An arginine on a helical face of the target, an ABM domain-containing protein from Alphaproteobacteria, sits at the center of this binding site. Its charged tip can pair with an acid, while its long stem offers a surface for hydrophobic side chains. The binder is an antibody Fv with a heavy chain (HC) and a light chain (LC).

Target sequence: MIIVTGSVHTQPETATELLALCLEHCARSRAEDGCIAHNVHADCDDPARLVFVEYWRDMGALKAHFALKESRNFVKAARRLSAGGTPMRIFKAEEVKAEG

Starting design: VH: QVQLQQSGPRLVRPSQTLSLTCAISGDSISNMDHFFSWIRQSPSRGLEWLGRTDYILEAFDDYAVSVKSRITVNPDTSRNQFTLQLNSVTPEDTALYYCARSSPNEDHDELAFDYWGQGTLVTVSS VL: QSALTQPASVSGSPGQSITISCTGTSSDFRHYGYVSWYQQHPDKAPKVLLYEVSKRPSGVSSRFSGSKSGNTASLTISGLQAEDQADYHCSSLDPGFETVFGGGTKLTVL

Co-folded model of the target and the binder:
Amino acid sequence: MIIVTGSVHTQPETATELLALCLEHCARSRAEDGCIAHNVHADCDDPARLVFVEYWRDMGALKAHFALKESRNFVKAARRLSAGGTPMRIFKAEEVKAEG
Amino acid sequence: QVQLQQSGPRLVRPSQTLSLTCAISGDSISNMDHFFSWIRQSPSRGLEWLGRTDYILEAFDDYAVSVKSRITVNPDTSRNQFTLQLNSVTPEDTALYYCARSSPNEDHDELAFDYWGQGTLVTVSS
Amino acid sequence: QSALTQPASVSGSPGQSITISCTGTSSDFRHYGYVSWYQQHPDKAPKVLLYEVSKRPSGVSSRFSGSKSGNTASLTISGLQAEDQADYHCSSLDPGFETVFGGGTKLTVL
Repeated sequence: MIIVTGSVHTQPETATELLALCLEHCARSRAEDGCIAHNVHADCDDPARLVFVEYWRDMGALKAHFALKESRNFVKAARRLSAGGTPMRIFKAEEVKAEG
Repeated sequence: QVQLQQSGPRLVRPSQTLSLTCAISGDSISNMDHFFSWIRQSPSRGLEWLGRTDYILEAFDDYAVSVKSRITVNPDTSRNQFTLQLNSVTPEDTALYYCARSSPNEDHDELAFDYWGQGTLVTVSS
Repeated sequence: QSALTQPASVSGSPGQSITISCTGTSSDFRHYGYVSWYQQHPDKAPKVLLYEVSKRPSGVSSRFSGSKSGNTASLTISGLQAEDQADYHCSSLDPGFETVFGGGTKLTVL
């Protein structure tokens, strides 16, 4: 399983536009083969910061996701509209069940 | 007009590093709409994809499992080119090496190669 | 790492139609299973003929057509001409996002 975390930092003049793009990107991504979950969240300590948390079946699914034209168009828009970039981290992970 | 022009040595000794360069004109190595790959061809294995650059996922190895431990593909934005380094070569790495471009589509089930370099025949021999 | 099977050779006479197959397993293709085809003349780089199973780039003759049924893609060349004598390769992305090529098919025009 692959976990991705990413963020964008909104600016007052374009915050509504960037939020809409993030929500549309999450909705498109959830329909993709190998997407387990793809959601965006506001940071309670910094409301201008939007945080993505994504779950992907494997690296093949994630690579295919970033190859899609609409995904690449989103990344271009996010890099243009976000203050301070669009940092992302990718983890290979195994879920550990807390209950037997 | 897009052109991919290859350069590099044609003879490499066993255990050394094979190093090739692909220079891009009419496009950019940092173009977020395109991928740039290395592919090789031999009589015994046919066409074999080795790896690609991905400007979005640049921190991740995007290499064929068969060569993953020995390969590096590096973009060079200042020269608008990308390189192949294949370490610890053997005579089995003797092949015709190509660089090629592909573009994303609206779904993720294909990356067709629309432009190819001229090919570089590399012989690995003592 | 070739998982796509092509016949080693095919032949046809000028004016005829020929078909070249490219067969994988259900686990060799990604979700939509798109296939591309390349023509390669001797001492030349491959040139894309078809992508997305059946789409032709600008400048490729309508004599080249493609289809896919189940796990078998097909390239059909109608009105066979002497210049069609070449090697033909199919390609797809596997579930790991690696590009896979077929073994190649040598077409001989008799």

All structures and changes in binding come from a model's assessment of each variant's interface; none is measured. Numbering runs sequentially along each chain, and residues without an HC or LC label belong to the target.

In the starting design, our first lead, HC residues surround that arginine, R72. Around it lie the basic K63, K69, K76 and R79 and the nonpolar A64, F66, A67 and V75.

## Trial 1: LC F97W

LC F97, in CDR-L3, rests against K63, A64 and A67. With tryptophan in its place, predicted affinity is far lower, and the model finds no reliable binding arrangement. The larger ring probably cannot fit so close to the helix.

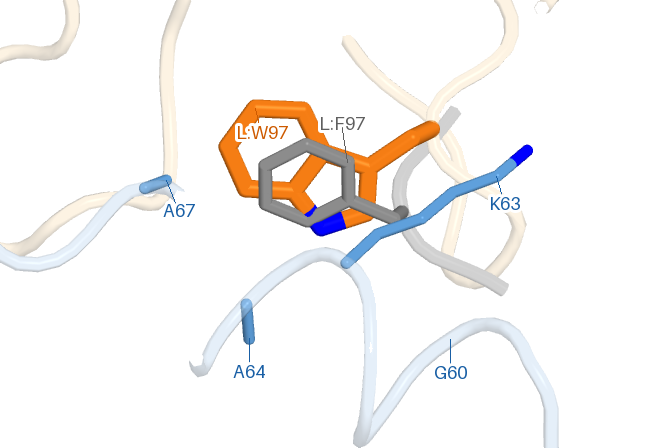
LC F97W beside G60, K63, A64 and A67, with the old side chain gray, the new one orange and target residues blue. These views use one predicted model apiece and draw its polar contacts as dashes; the text counts only contacts that most of the models share.

## Trial 2: HC D33Y and HC P104E

HC D33 in CDR-H1 forms a salt bridge with K76, and HC P104 in CDR-H3 touches A67 and R72. Substituting tyrosine and glutamate, respectively, sends predicted affinity much lower. No dependable complex emerges. Losing either the charge pair or proline's restraint on the loop could be responsible.

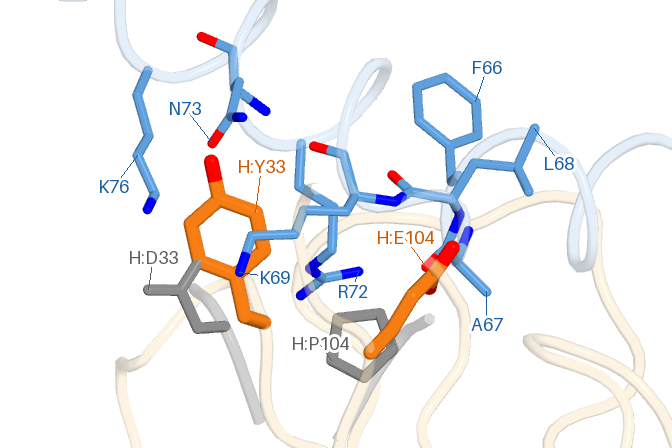
HC D33Y and HC P104E overlaid on the earlier pose, near A67, K69, R72 and K76.

## Trial 3: HC D54Y and HC E106Y

Tyrosines replace HC D54, the CDR-H2 salt-bridge partner of R72, and HC E106, which grazes L68 from CDR-H3. Predicted affinity is far lower, and the antibody's placement becomes uncertain. Depriving R72 of its countercharge is a plausible cause, though neither substitution is tested alone.

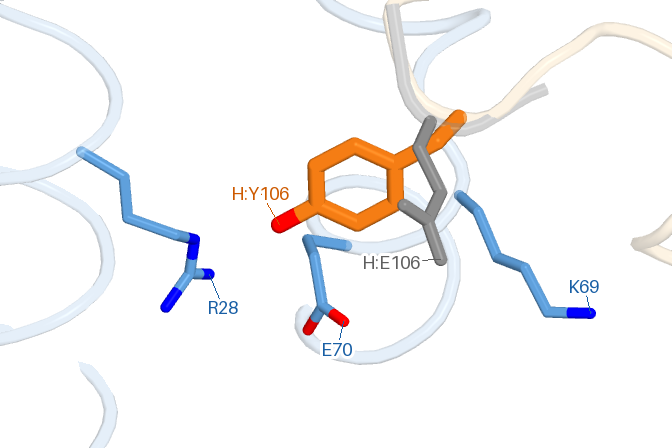
HC E106Y overlaid on the earlier pose, with R28, K69 and E70.

## Trial 4: HC H108Y and LC F97Y

HC H108 in CDR-H3 lies against A64 and L68, while LC F97 covers K63, A64 and A67. Making both tyrosine lowers predicted affinity. HC Y108 moves to A67, K69 and R72, and LC Y97 keeps only K63 and A67, so neither covers A64. HC M32 also loses R79, and HC P104 loses A67. The added bulk may disturb a close fit over the alanines.

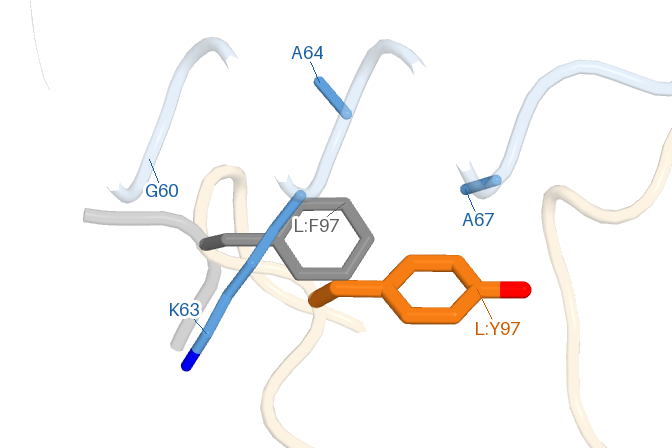
LC F97Y with G60, K63, A64 and A67.

## Trial 5: HC D33R and HC F35Y

Both substitutions fall in CDR-H1, where HC D33 pairs with K76 and HC F35 leans on A67 and R72. The variant has much lower predicted affinity and no trustworthy docked structure. Arginine may repel K76, or the new hydroxyl may crowd the interface.

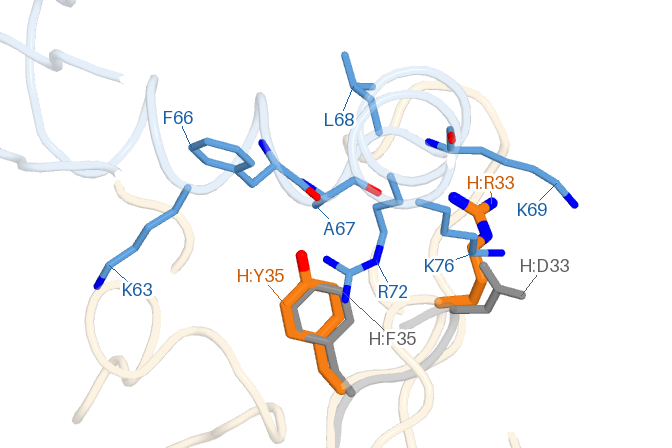
HC D33R and HC F35Y overlaid on the earlier pose, near F66, A67, R72 and K76.

## Trial 6: HC M32E and HC H108E

HC M32 in CDR-H1 makes a backbone hydrogen bond to R72 and touches V75, K76 and R79; HC H108 meets A64 and L68. With glutamate at both, predicted affinity is about the same.

HC E32 keeps the hydrogen bond and K76, and HC E108 keeps the histidine's partners. HC I56 gains a backbone hydrogen bond to R79 while yielding F66 to HC F60. Gains and losses may cancel, and the starting design remains the current lead.

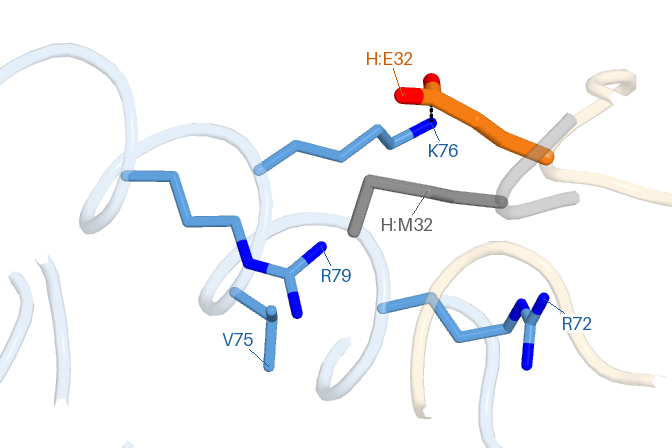
HC M32E with R72, V75, K76 and R79.

## Trial 7: HC I56L

HC I56 in CDR-H2 contacts F66, R72 and V75. Leucine has the same size but branches one carbon farther from the backbone. Predicted affinity is higher, and this variant becomes the current lead.

HC L56 lies along R72, V75 and K76 and makes a backbone hydrogen bond to R79. HC F60 now reaches L62, F66 and M88, although HC M32 loses R79 and HC P104 loses A67. Moving the branch seems to let the loop settle onto the target's hydrophobic patch, so part of the benefit may arise away from the substituted residue.

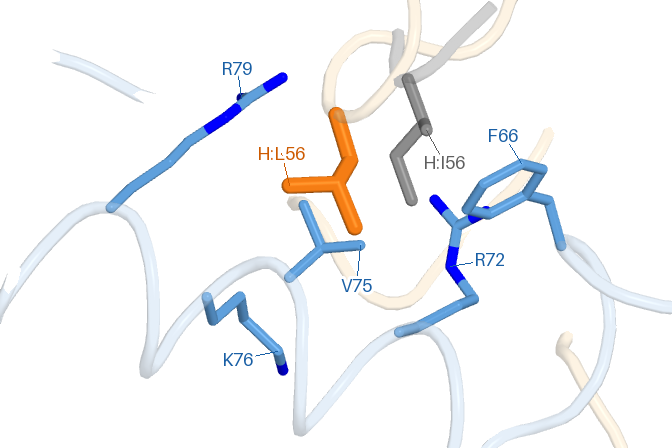
HC I56L with F66, R72, V75, K76 and R79.

## Trial 8: HC A59W and LC P95S

HC A59 in CDR-H2 has no consistent target contact, and LC P95 in CDR-L3 only brushes D58 and G60. Tryptophan and serine at these positions give far lower predicted affinity, with no convincing placement. Serine might loosen the loop carrying LC F97, but this trial cannot separate the two effects.

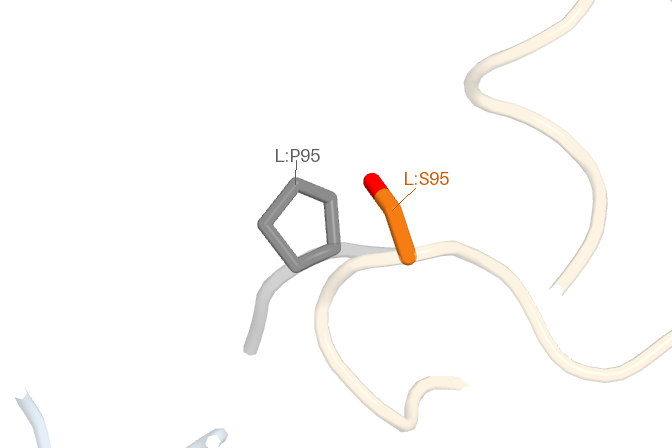
LC P95S, with no target residue close enough to be drawn.

## Trial 9: LC V35L and LC G96D

LC V35 in CDR-L1 makes no lasting contact, while LC G96 in CDR-L3 skims G60 and K63. Enlarging them to leucine and aspartate leaves predicted affinity much lower. The modelled complex is too uncertain to interpret. CDR-L3 may need glycine's backbone freedom, or leucine may disturb the antibody's own packing.

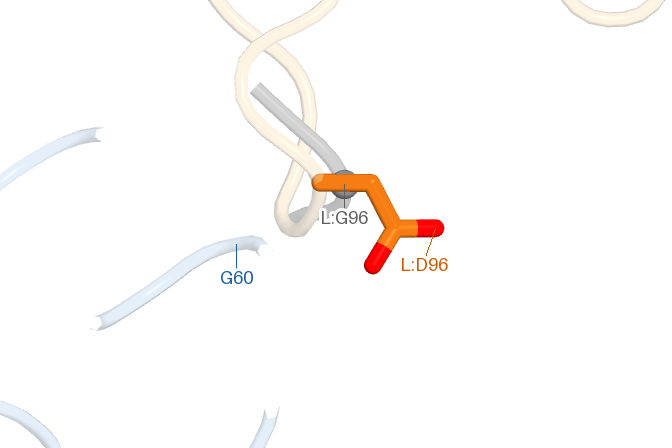
LC G96D overlaid on the earlier pose, beside G60.

## Trial 10: HC L111Y

Tyrosine replaces HC L111, a CDR-H3 residue with no regular partner on the target. Predicted affinity comes out lower. The ring just reaches A67, while packing is lost between HC F35 and A67, HC F60 and M88, and HC D62 and K63. It apparently unsettles more than it adds.

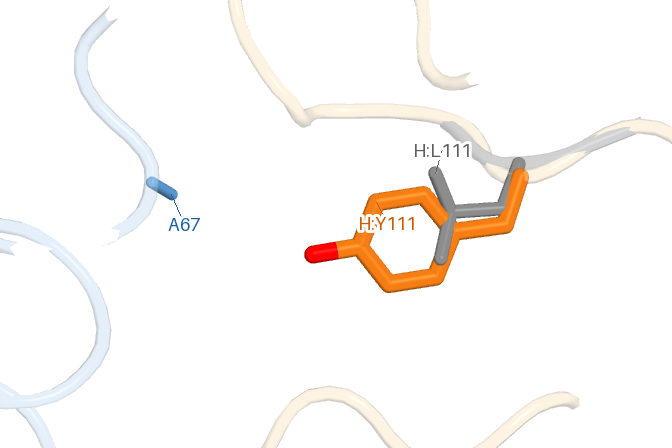
HC L111Y near A67, with the old binder laid onto the new pose.

## Trial 11: HC M32D and HC L57I

In the current lead, HC M32 has its backbone hydrogen bond to R72 and touches K76, and HC L57 in CDR-H2 rests on F66. Changing them to aspartate and isoleucine lowers predicted affinity.

HC D32 adds a salt bridge to K76, HC D33 gains one to K69, and HC I57 adds V75. However, the antibody shifts, losing the packing of HC F60 on M88, HC D62 on K63 and HC P104 on R72. Exposed charge pairs compete with water and may not repay that loss.

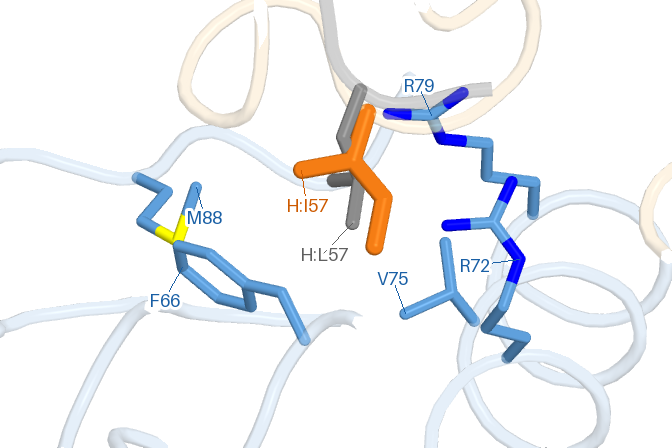
HC L57I with F66, R72, V75, R79 and M88.

## Trial 12: HC H108F and LC P95K

HC H108 now only grazes L68, and LC P95 lightly meets D58 and G60. With phenylalanine and lysine there, predicted affinity is far lower. HC F108 presses on A67 and R72, while LC K95 finds no stable partner. HC F35 loses A67, HC P104 loses R72 and HC F60 loses M88. The new ring may displace its neighbors, and removing proline may reshape CDR-L3.

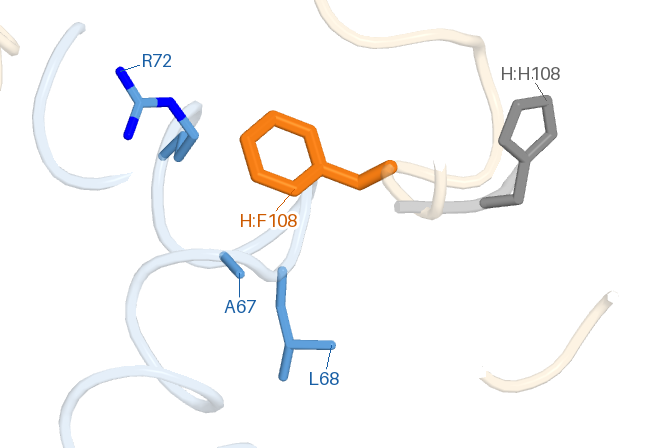
HC H108F near A67, L68 and R72, with the old binder laid onto the new pose.

## Trial 13: HC A59W and HC F60M

In CDR-H2, HC A59 has no consistent contact, while HC F60 covers L62, F66, M88 and I90. They become tryptophan and methionine. The pair gives higher predicted affinity and joins HC I56L in the current lead.

HC W59 spreads across M59, L62, F66, M88 and I90, and HC M60 lies against K63 and F66. LC R30 gains a hydrogen bond to the backbone of G60. The broad indole probably covers the hydrophobic patch well, with flexible methionine fitting alongside. The same tryptophan appears in trial 8, so the loss there may reflect LC P95S or crowding by HC F60.

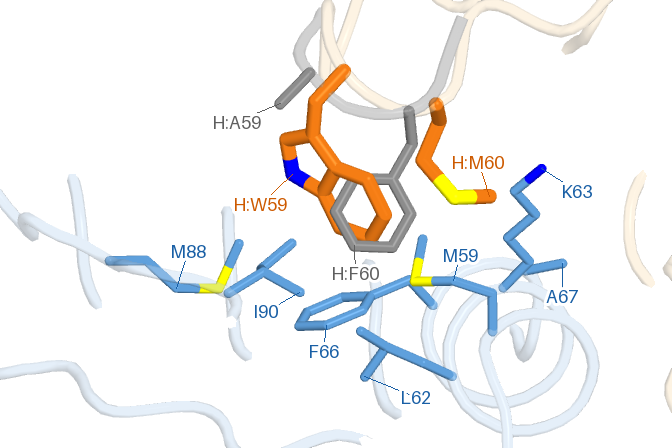
HC A59W and HC F60M with M59, L62, K63, F66, M88 and I90.

## Trial 14: HC E106S and HC D107K

In CDR-H3, HC E106 brushes K69 and E70, and HC D107 brushes L68. Replacing these acids with serine and lysine makes predicted affinity much lower. The antibody docks differently, with both new residues in faint contact with P87. The acids may help orient it toward this basic surface even without close contact.

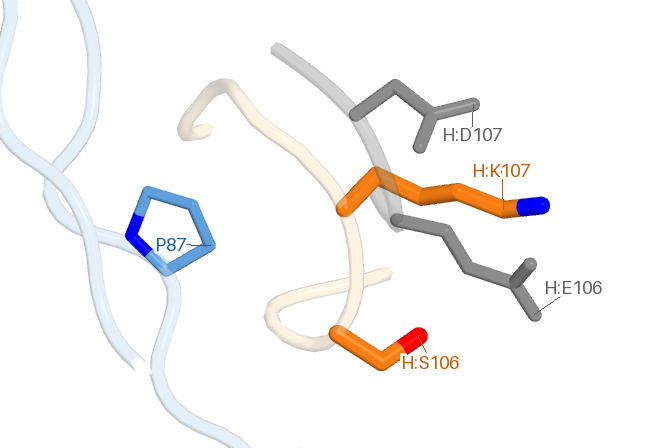
HC E106S and HC D107K near P87, with the old binder laid onto the new pose.

## Trial 15: HC D109W

HC D109 in CDR-H3 scarcely reaches A64. Tryptophan leaves predicted affinity essentially unchanged, so the current lead stands. HC W109 settles on A64, HC P104 gains K69, and HC E106 forms a salt bridge with K69. These gains may be offset as LC R30 lets go of G60 and LC H31 parts from the target's D33.

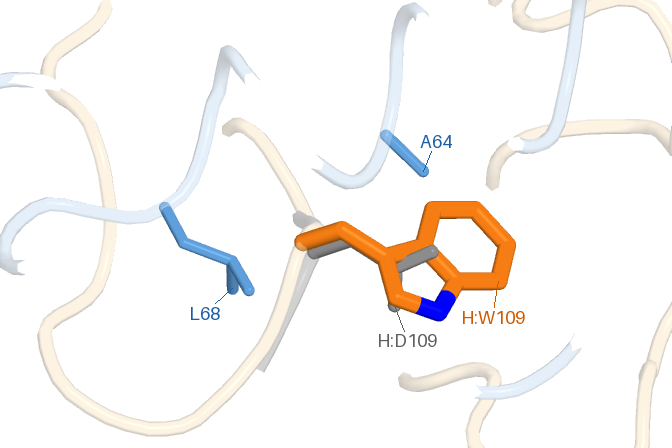
HC D109W with A64 and L68.

## Trial 16: LC R30K and LC F97L

LC R30 in CDR-L1 hydrogen-bonds to the G60 backbone, and LC F97 still covers K63, A64 and A67. Predicted affinity is far lower with lysine and leucine in their places.

LC K30 holds no steady contact, and LC L97 misses A67. HC W59 also loses L62, and HC N105 loses its backbone hydrogen bond with K69. Since the G60 bond disappears at no net cost in trial 15, the missing ring is the likelier cause, though it is not isolated.

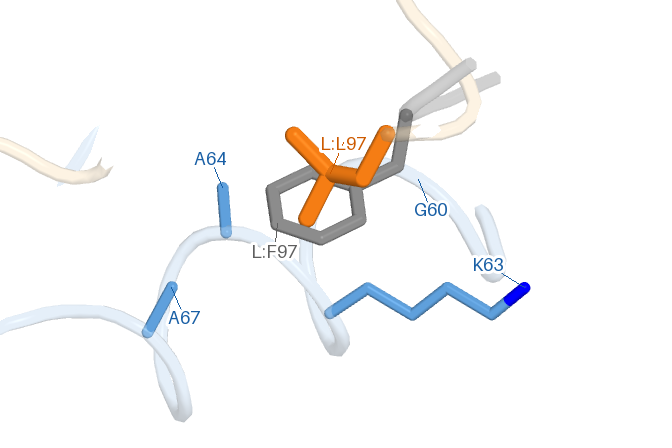
LC F97L with G60, K63, A64 and A67.

## Trial 17: HC M32E and HC D109P

Glutamate replaces HC M32, which touches K76 and makes a backbone hydrogen bond to R72, and proline replaces HC D109, at the edge of A64. Predicted affinity is higher, and both substitutions enter the current lead.

HC E32 preserves those contacts, and HC P109 sits on A64. HC P104 gains K69, and HC N105 adds a backbone-to-backbone hydrogen bond with A67, while LC R30 and LC H31 release G60 and the target's D33. Proline may hold CDR-H3 in a favorable shape, and glutamate may suit the basic surroundings; neither can take the credit alone.

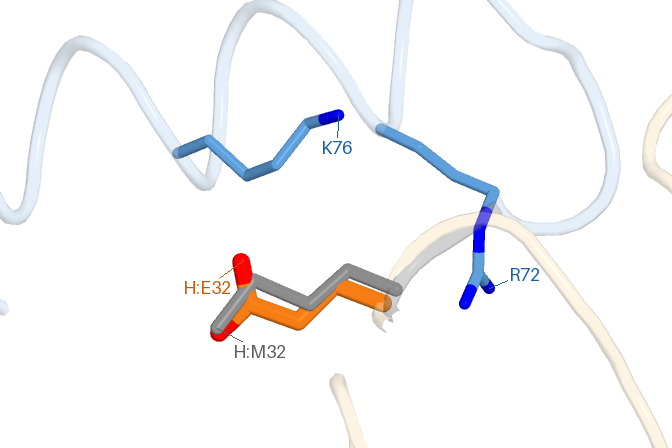
HC M32E with R72 and K76.

## What the predictions favor

The best design overall comes from trial 17 and carries HC M32E, HC I56L, HC A59W, HC F60M and HC D109P. Its predicted affinity is far higher than the starting design's, and its interface is modelled with confidence.

Final design: VH: QVQLQQSGPRLVRPSQTLSLTCAISGDSISNEDHFFSWIRQSPSRGLEWLGRTDYLLEWMDDYAVSVKSRITVNPDTSRNQFTLQLNSVTPEDTALYYCARSSPNEDHPELAFDYWGQGTLVTVSS VL: QSALTQPASVSGSPGQSITISCTGTSSDFRHYGYVSWYQQHPDKAPKVLLYEVSKRPSGVSSRFSGSKSGNTASLTISGLQAEDQADYHCSSLDPGFETVFGGGTKLTVL

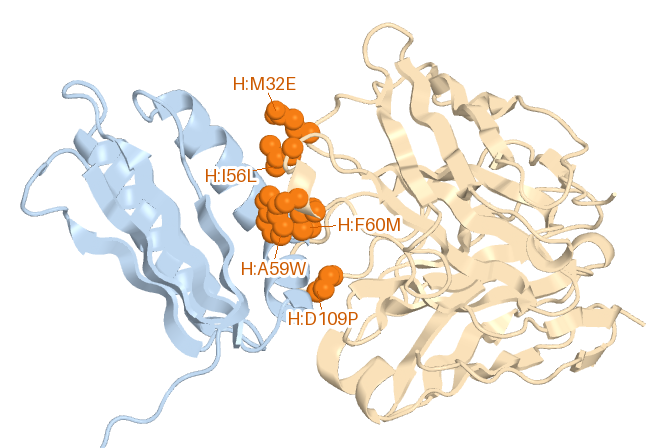
The whole final complex, with the target pale blue, the binder pale orange and side chains that differ from the start as orange spheres.

The predictions favor acids facing the target's basic residues: HC D54 at R72, HC D33 at K76 and framework HC D62 at K63. They also favor nonpolar packing around R72, supplied by HC F35, HC L56 and HC P104, with leucine preferred to isoleucine at HC position 56. The hydrophobic patch around F66 and M88 suits a broad aromatic, HC W59, accompanied by flexible HC M60 and aliphatic HC L57.

Near A64 and A67, fit appears to matter more than bulk. LC position 97 favors phenylalanine: tryptophan fares much worse alone, and pairs containing tyrosine or leucine also lose ground. Compact HC P109 and the backbone hydrogen bonds of HC N105 complete this edge.

The predictions argue against tyrosine at HC position 111. With less certainty, because the substitutions come in pairs, they also discourage phenylalanine or tyrosine at HC position 108, disturbing LC P95 and LC G96, and removing the acids at HC positions 33, 54, 106 and 107.